A nanobody against the mRNA interferase HigB

Our starting design is a 125-residue nanobody, modelled with all three CDR loops against the target, HigB from Endozoicomonas. Every structure and binding verdict here comes from computation, and none has been tested by experiment.

Target: MHIIAKKKFVEATQKHPRYADAIMETYQVLSKGSFTDTHVLQRIFKSLERFRYDKDAYIIDISGNHMRLIGIFYFKSQKVFIKHIVDHKEYDQIIKRCRKGGKL

Starting design: QVQLQESGGGLVQAGGSLRLSCAASGRDFSDFTIGWFRQAPGKEREFVAAINLRVGVTKYVDSVKGRFTISRDNSKNTVYLEMNSLKPEDTAVYYCGALEGFPSGVSNPEVYEYWGQGTQVTVSS

The predicted pose of the binder on its target:
Amino acid sequence: MHIIAKKKFVEATQKHPRYADAIMETYQVLSKGSFTDTHVLQRIFKSLERFRYDKDAYIIDISGNHMRLIGIFYFKSQKVFIKHIVDHKEYDQIIKRCRKGGKL
Amino acid sequence: QVQLQESGGGLVQAGGSLRLSCAASGRDFSDFTIGWFRQAPGKEREFVAAINLRVGVTKYVDSVKGRFTISRDNSKNTVYLEMNSLKPEDTAVYYCGALEGFPSGVSNPEVYEYWGQGTQVTVSS
């Protein structure tokens, strides 16, 4: 898929160097792969979940759920917009914001 | 039933080359990762390399980068490990394992669902 943007992954590796290899592996898989729908994507990323507060947003766990990727997936165009790559604490803050109608 | 079969092991002098094969059968492996592991006597099974059969993404342990190349032939459900510039410390039984998807833990042998019987690689000095 075309990833918008790689810099989100690079920034996440700098913020979370312990998980840098796992973060960049996720980038490589998304970048190299073509995924026709959520079922195909879930066969590679078993943790795939819908993000409750946005119809096109999905969550992928990185490094056994220590990190979470939230992205907007357009399967027809094979594009993904990376919104967040965060730990549990930051994820909870994003959930609180979105629950109140805030922006993803 | 599900079967992984390693082949291509043997005795080789240091600096030499070998190609290992892992043939997978008995189910659909199209979304699987095939991983190579090795175990020397008295040591734990350690990760060498992996490839996902759908995506073609690879991972290597640092000690084999630049010397080993993992590849796939999906028409044969076979994964190859090309081992060049072999060293005595590469001596081990080499196992292939199979794991669905490409999770962050592909280097952890405990997450693999299927295993082959192993093939011996011996590198003489």

Numbering runs sequentially along each chain, with no antibody scheme. In CDR1, Asp31 forms a salt bridge with the target's Arg43. In CDR2, Arg54 rests on target Ile44, Val55 and Val57 meet the patch around target Val29, and Lys59 pairs with target Glu25. In CDR3, Glu100 pairs with target Lys46, while Phe102 and Ser104 hydrogen-bond to the backbone of target Ile44 and Ser63, respectively. Each mutation is made in the working design, the best nanobody so far.

1. With aspartate 31 to serine and glutamate 100 to isoleucine, how does affinity compare? Result: it is predicted to fall short of the starting design, which stays. Ser31 hydrogen-bonds to target Arg43 and Ile100 only grazes target Lys46, so both salt bridges disappear. Either loss could be responsible.

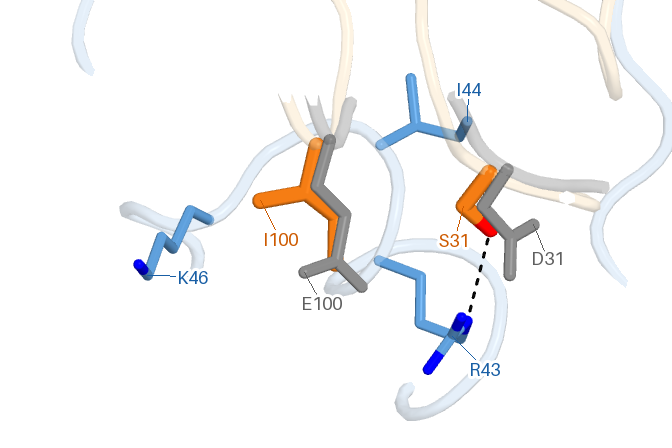
Positions 31 and 100 mutated near target Arg43 and Lys46, with old side chains gray, new ones orange and target residues blue. These views use one predicted model apiece and draw its polar contacts as dashes; the text follows the consensus of the predictions, so the two can differ.

2. Which way does binding move with asparagine 52 to valine and arginine 54 to methionine? Result: upward in the prediction, and both are carried forward. Val52 settles against target Ile44, which asparagine hardly reached, and Met54 lies along target Arg43 and Ile44. Gly56 gains a backbone hydrogen bond to target Lys32. Nonpolar side chains plausibly suit Ile44, though the credit cannot be divided.

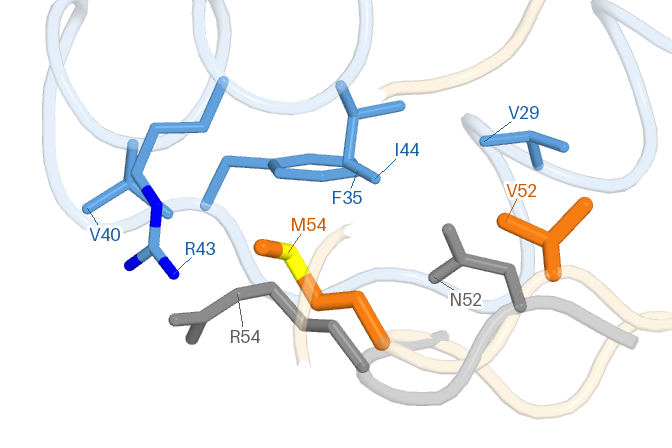
Val52 and Met54 with target Phe35, Arg43 and Ile44.

3. What does lysine 59 to histidine do to binding strength? Result: the predicted strength is about the same, and we keep lysine. Salt bridges to target Asp21 and Glu25 give way to a hydrogen bond with target Gln28, which may compensate, while contact with Glu25 remains.

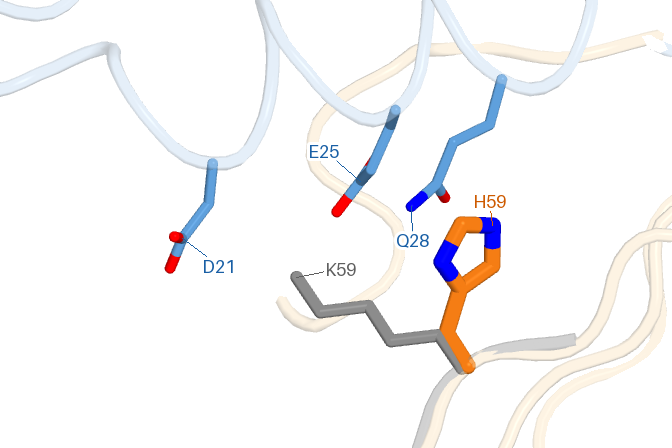
His59 with target Asp21, Glu25 and Gln28.

4. How does a design with valine 52 to serine and valine 55 to leucine compare? Result: its predicted affinity falls far short, and we discard it. No reliable pose emerges, so there are no new contacts to read. Val52 had covered target Ile44, and Val55 target Val29, Gly33 and Phe35; polarity at 52 or bulk at 55 could upset that fit.

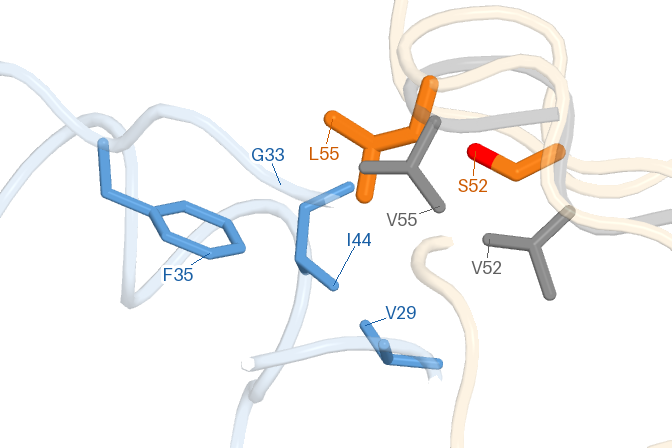
Ser52 and Leu55 with target Val29, Phe35 and Ile44.

5. In which direction do valine 55 to lysine and serine 104 to aspartate take binding? Result: sharply downward in the prediction, and neither is kept. Again the nanobody cannot be placed with confidence. One charge replaces a valine on a nonpolar patch, and another a serine bonded to target Ser63's backbone. Either might be disruptive.

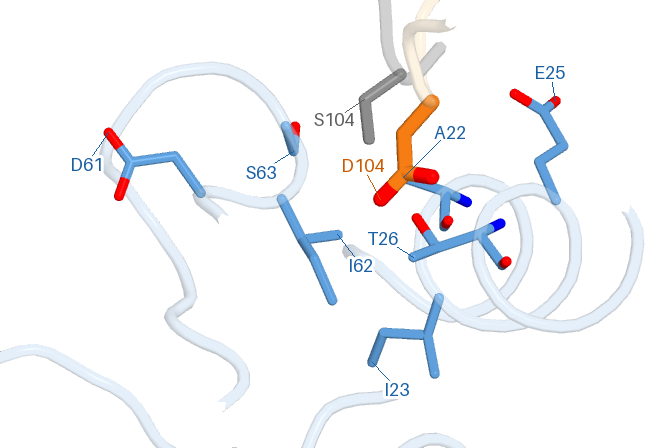
Asp104, laid onto the earlier design's pose, near target Glu25, Asp61 and Ser63.

6. What is the impact of valine 106 to histidine? Result: predicted binding strength decreases, so valine stays. The backbone hydrogen bond from 106 to target Glu25 is lost, as is Lys59's salt bridge to target Asp21. The polar ring may sit awkwardly here and shift the loop.

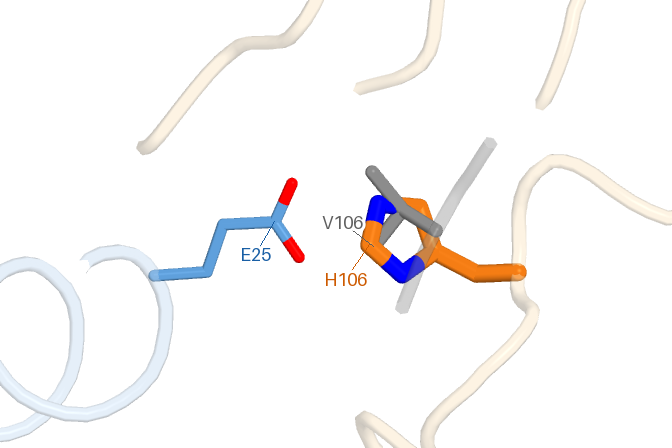
His106 beside target Glu25.

7. How do aspartate 31 to glutamate and phenylalanine 102 to leucine measure up? Result: predicted affinity closely matches the working design, which stands. Glu31 preserves the salt bridge to target Arg43. Leu102 keeps the backbone bond to target Ile44 and contact with target Val29 and Phe45, but loses the ring's reach to target Glu25 and Thr26. Opposing effects could be hidden here.

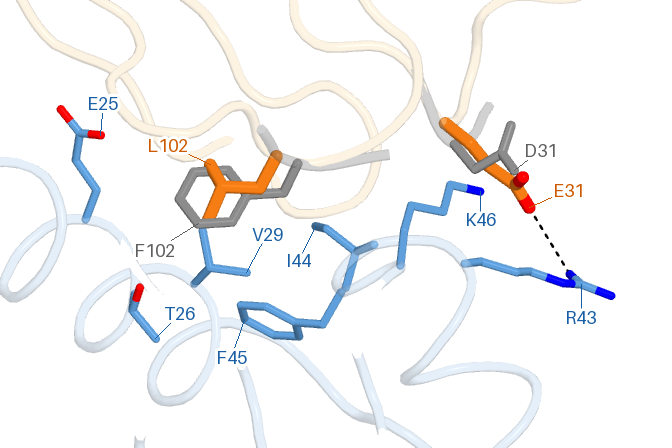
Glu31 and Leu102 with target Val29, Arg43, Ile44 and Phe45.

8. Which way does methionine 54 to valine move binding? Result: predicted binding deteriorates, and methionine remains. Valine still meets target Ile44 but no longer Arg43, and Gly56 loses its bond to target Lys32. A short, branched side chain may fill this space less well.

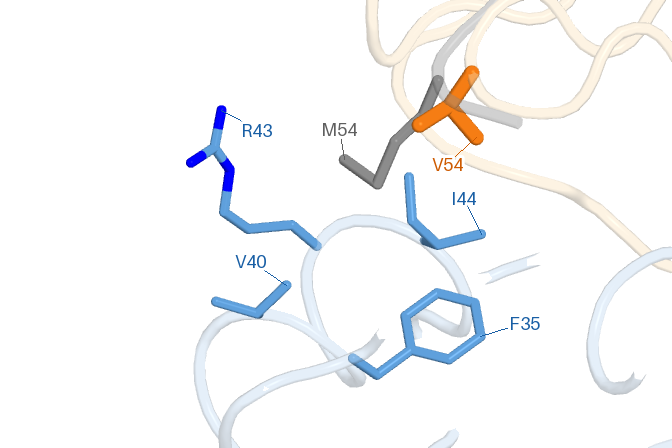
Val54 near target Arg43 and Ile44.

9. What effect does lysine 59 to arginine have? Result: predicted binding strength drops steeply, so lysine stays. Arginine keeps the salt bridges to target Asp21 and Glu25, and its own contacts do not explain the drop. Elsewhere, Met54, Val55 and Gly56 lose contacts, suggesting that the larger group may displace CDR2.

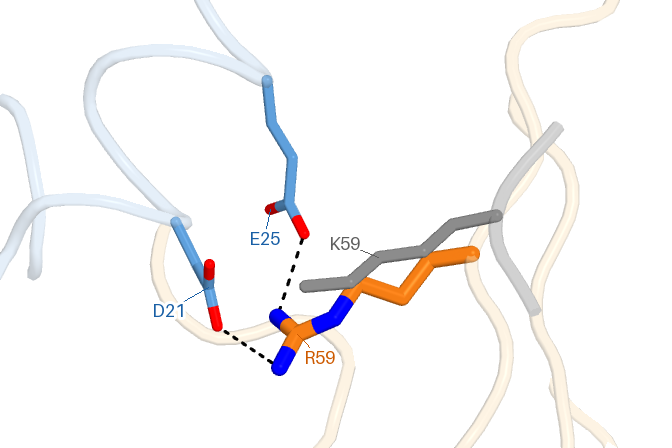
Arg59 with target Asp21 and Glu25.

10. How does serine 104 to isoleucine compare? Result: it falls far below the working design in predicted affinity and is dropped. Isoleucine presses against target Ser63 and Gly64 but lacks serine's hydrogen-bonding hydroxyl. Gly105 and Val106 also lose their backbone bonds to target Glu25, as though the bulk pushes the loop away.

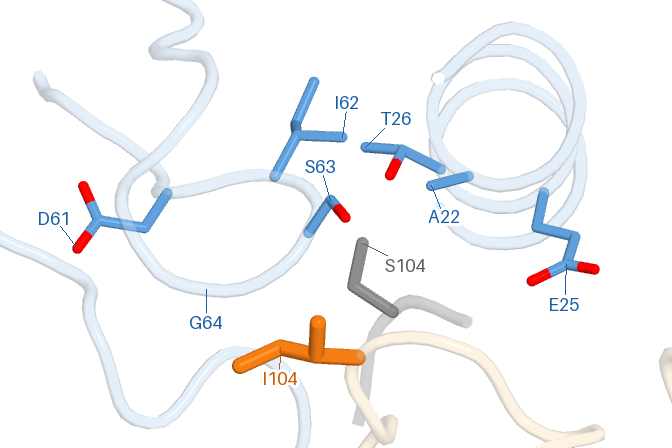
Ile104 with target Glu25, Ser63 and Gly64.

11. Where does binding go with valine 57 to isoleucine and valine 106 to alanine? Result: far downward in the prediction, and both valines stay. Ile57 retains target Gln28 and Lys32 but loses Val29, while Ala106 gives up the bond to target Glu25 and makes no lasting contact. We cannot say which matters more.

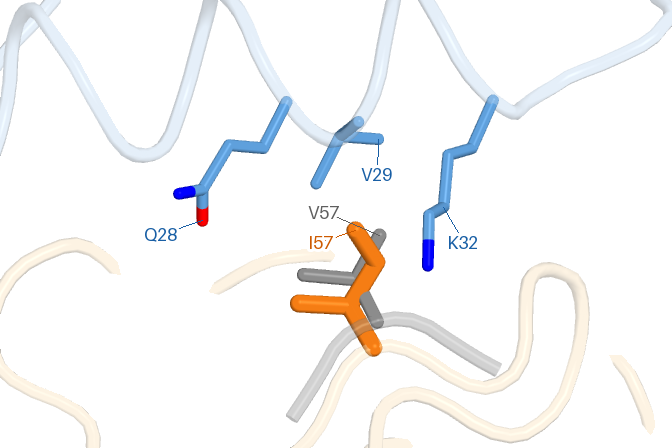
Ile57 with target Gln28, Val29 and Lys32.

12. What does aspartate 31 to glutamate do alone? Result: predicted binding strength increases, and this becomes the working design. The salt bridge to target Arg43 persists, while Val55 now reaches target Ile44 and Ser104 bonds to target Thr26. The longer acid may let the nanobody settle better. By inference, Leu102 cancelled this gain in design 7.

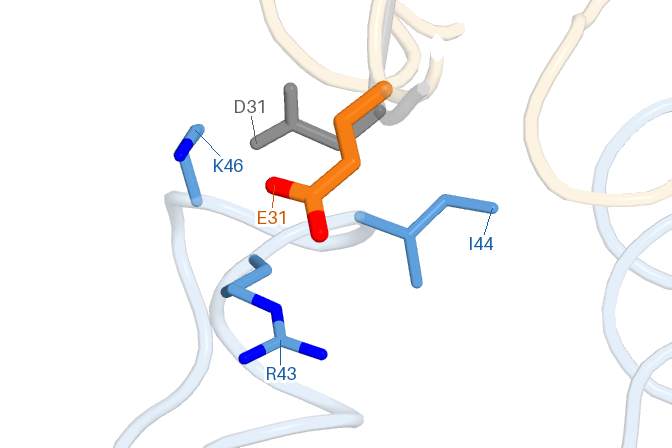
Glu31 near target Arg43 and Ile44.

13. How does methionine 54 to tyrosine compare? Result: predicted affinity is a close match, and methionine stays. Tyrosine keeps target Ile44, adds target Phe35 and hydrogen-bonds to target Ser34's backbone. But Val55 loses those same Phe35 and Ile44 contacts, so the trade may be even.

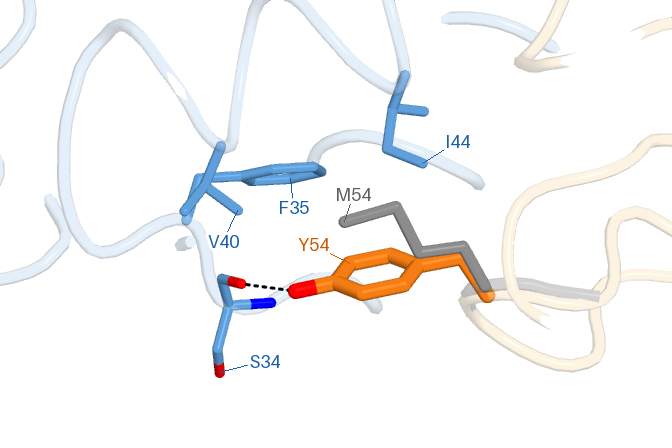
Tyr54 with target Ser34, Phe35 and Ile44.

14. Which direction does serine 104 to glutamate take? Result: predicted binding deteriorates greatly, and serine remains. Glutamate leaves target Thr26 and Ile62, bonding to target Ser47 and lying against target Asp61 and Ser63. It is probably too large, and the neighbouring acid may repel it.

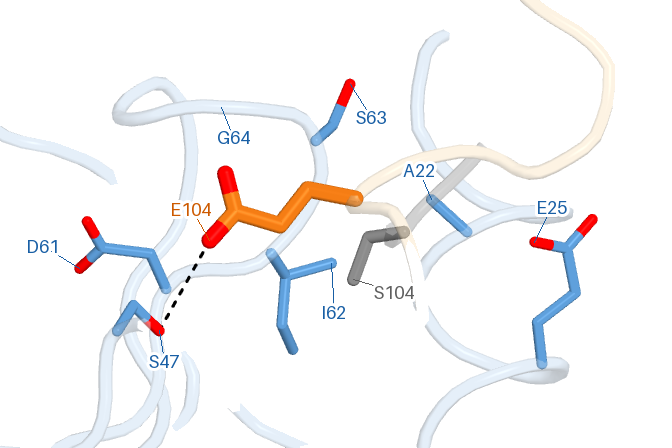
Glu104 with target Ser47, Asp61 and Ser63.

15. What is the impact of serine 104 to asparagine with glycine 105 to asparagine? Result: a large decrease in predicted strength, so neither is kept. Asn104 bonds to target Asp61's backbone instead of target Thr26, and Asn105 loses glycine's backbone bond to target Glu25. Crowding at either position is plausible.

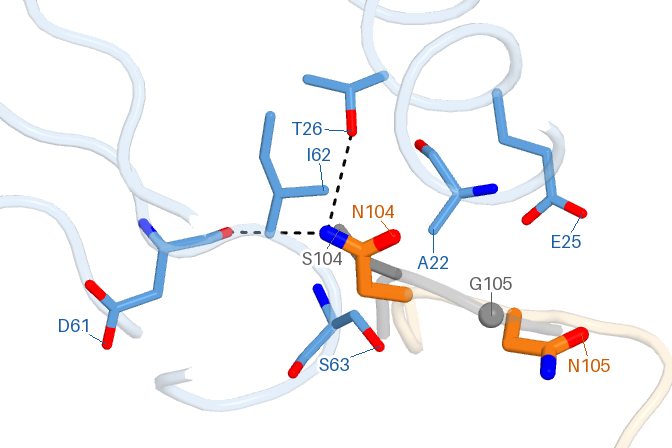
Asn104 and Asn105 with target Glu25, Thr26 and Asp61.

16. How does glycine 101 to arginine fare? Result: predicted affinity falls short, and glycine stays. Arginine lies against target Arg43, Ile44 and Lys46, which glycine only brushed, but brings its positive charge close to Lys46. Ser104 also loses target Thr26 and Ile62. Repulsion and loop distortion may outweigh the added contact.

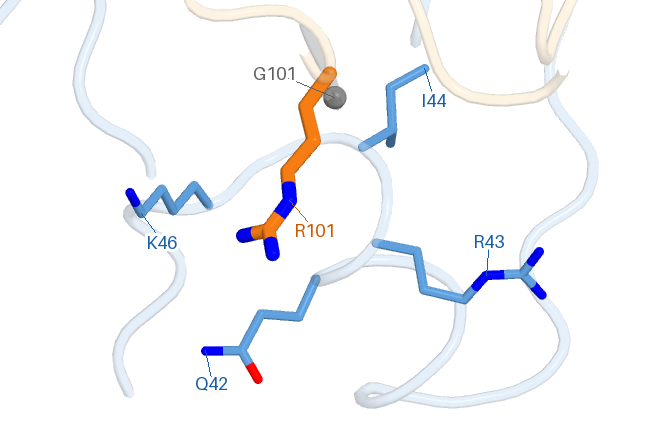
Arg101 with target Arg43, Ile44 and Lys46.

17. Does glutamate 100 to isoleucine alone shift binding? Result: no clear change is predicted, and we keep glutamate. Contact with target Lys46 fades and Ser104 loses its bond to target Thr26, apparently at little cost. This points toward Ser31 as the liability in design 1, although the surrounding sequence has since changed.

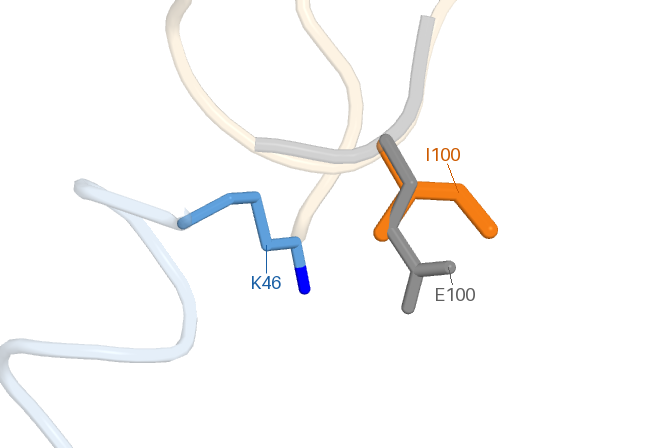
Ile100 beside target Lys46.

18. What effect does glycine 105 to threonine have? Result: predicted binding strength decreases, so glycine remains. The backbone bond to target Glu25 disappears, as it did with asparagine, and Val106 loses its packing against that residue. The loop seems to need glycine's small size or flexibility.

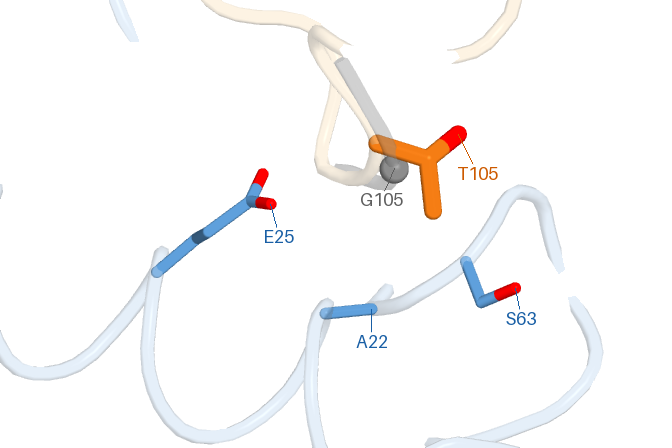
Thr105 near target Ala22 and Glu25.

19. How does valine 106 to leucine compare? Result: it is predicted to outperform the working design, and we adopt it. Leucine keeps both the backbone bond and the packing with target Glu25, so the contacts do not explain the gain. Perhaps its longer aliphatic side chain fits more snugly.

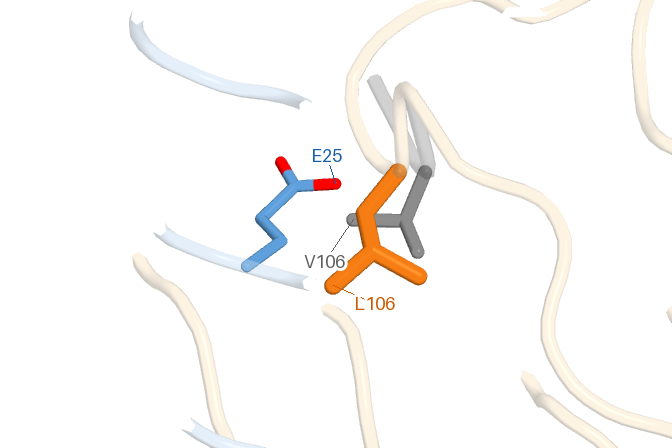
Leu106 beside target Glu25.

Design 19 is the best overall, carrying Glu31, Val52, Met54 and Leu106. It is predicted to bind far better than the start, with a confidently modelled interface.

Final design: QVQLQESGGGLVQAGGSLRLSCAASGRDFSEFTIGWFRQAPGKEREFVAAIVLMVGVTKYVDSVKGRFTISRDNSKNTVYLEMNSLKPEDTAVYYCGALEGFPSGLSNPEVYEYWGQGTQVTVSS

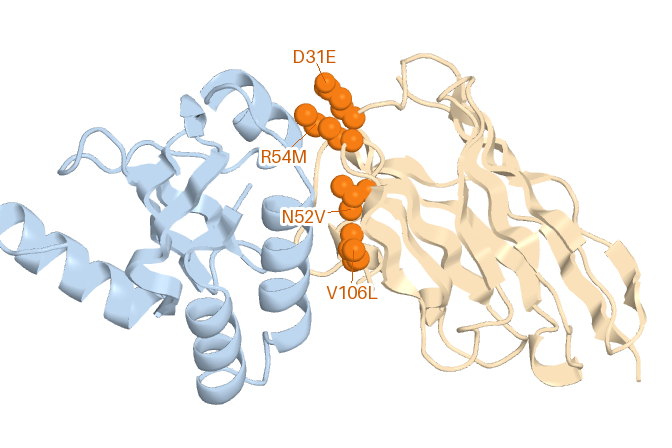
The final complex, with the target pale blue, the nanobody pale orange and side chains that differ from the start as orange spheres.

What, then, does this target want? The predictions favor an acid at binder position 31, preferably glutamate, facing target Arg43. Over the target's Val29, Phe35 and Ile44 patch, they favor valines at 52, 55 and 57, though these were only tested in paired mutations, and methionine or tyrosine at 54. Position 59 takes lysine or histidine near target Glu25. In CDR3 they favor phenylalanine at 102, glycine at 101 and 105, serine at 104 and leucine at 106, preserving the backbone bonds to target Ile44 and Glu25. The acid at 100 appears dispensable.

The predictions argue against valine at 54, arginine at 59 or 101, histidine at 106, a side chain at 105 and, most consistently, anything larger than serine at 104.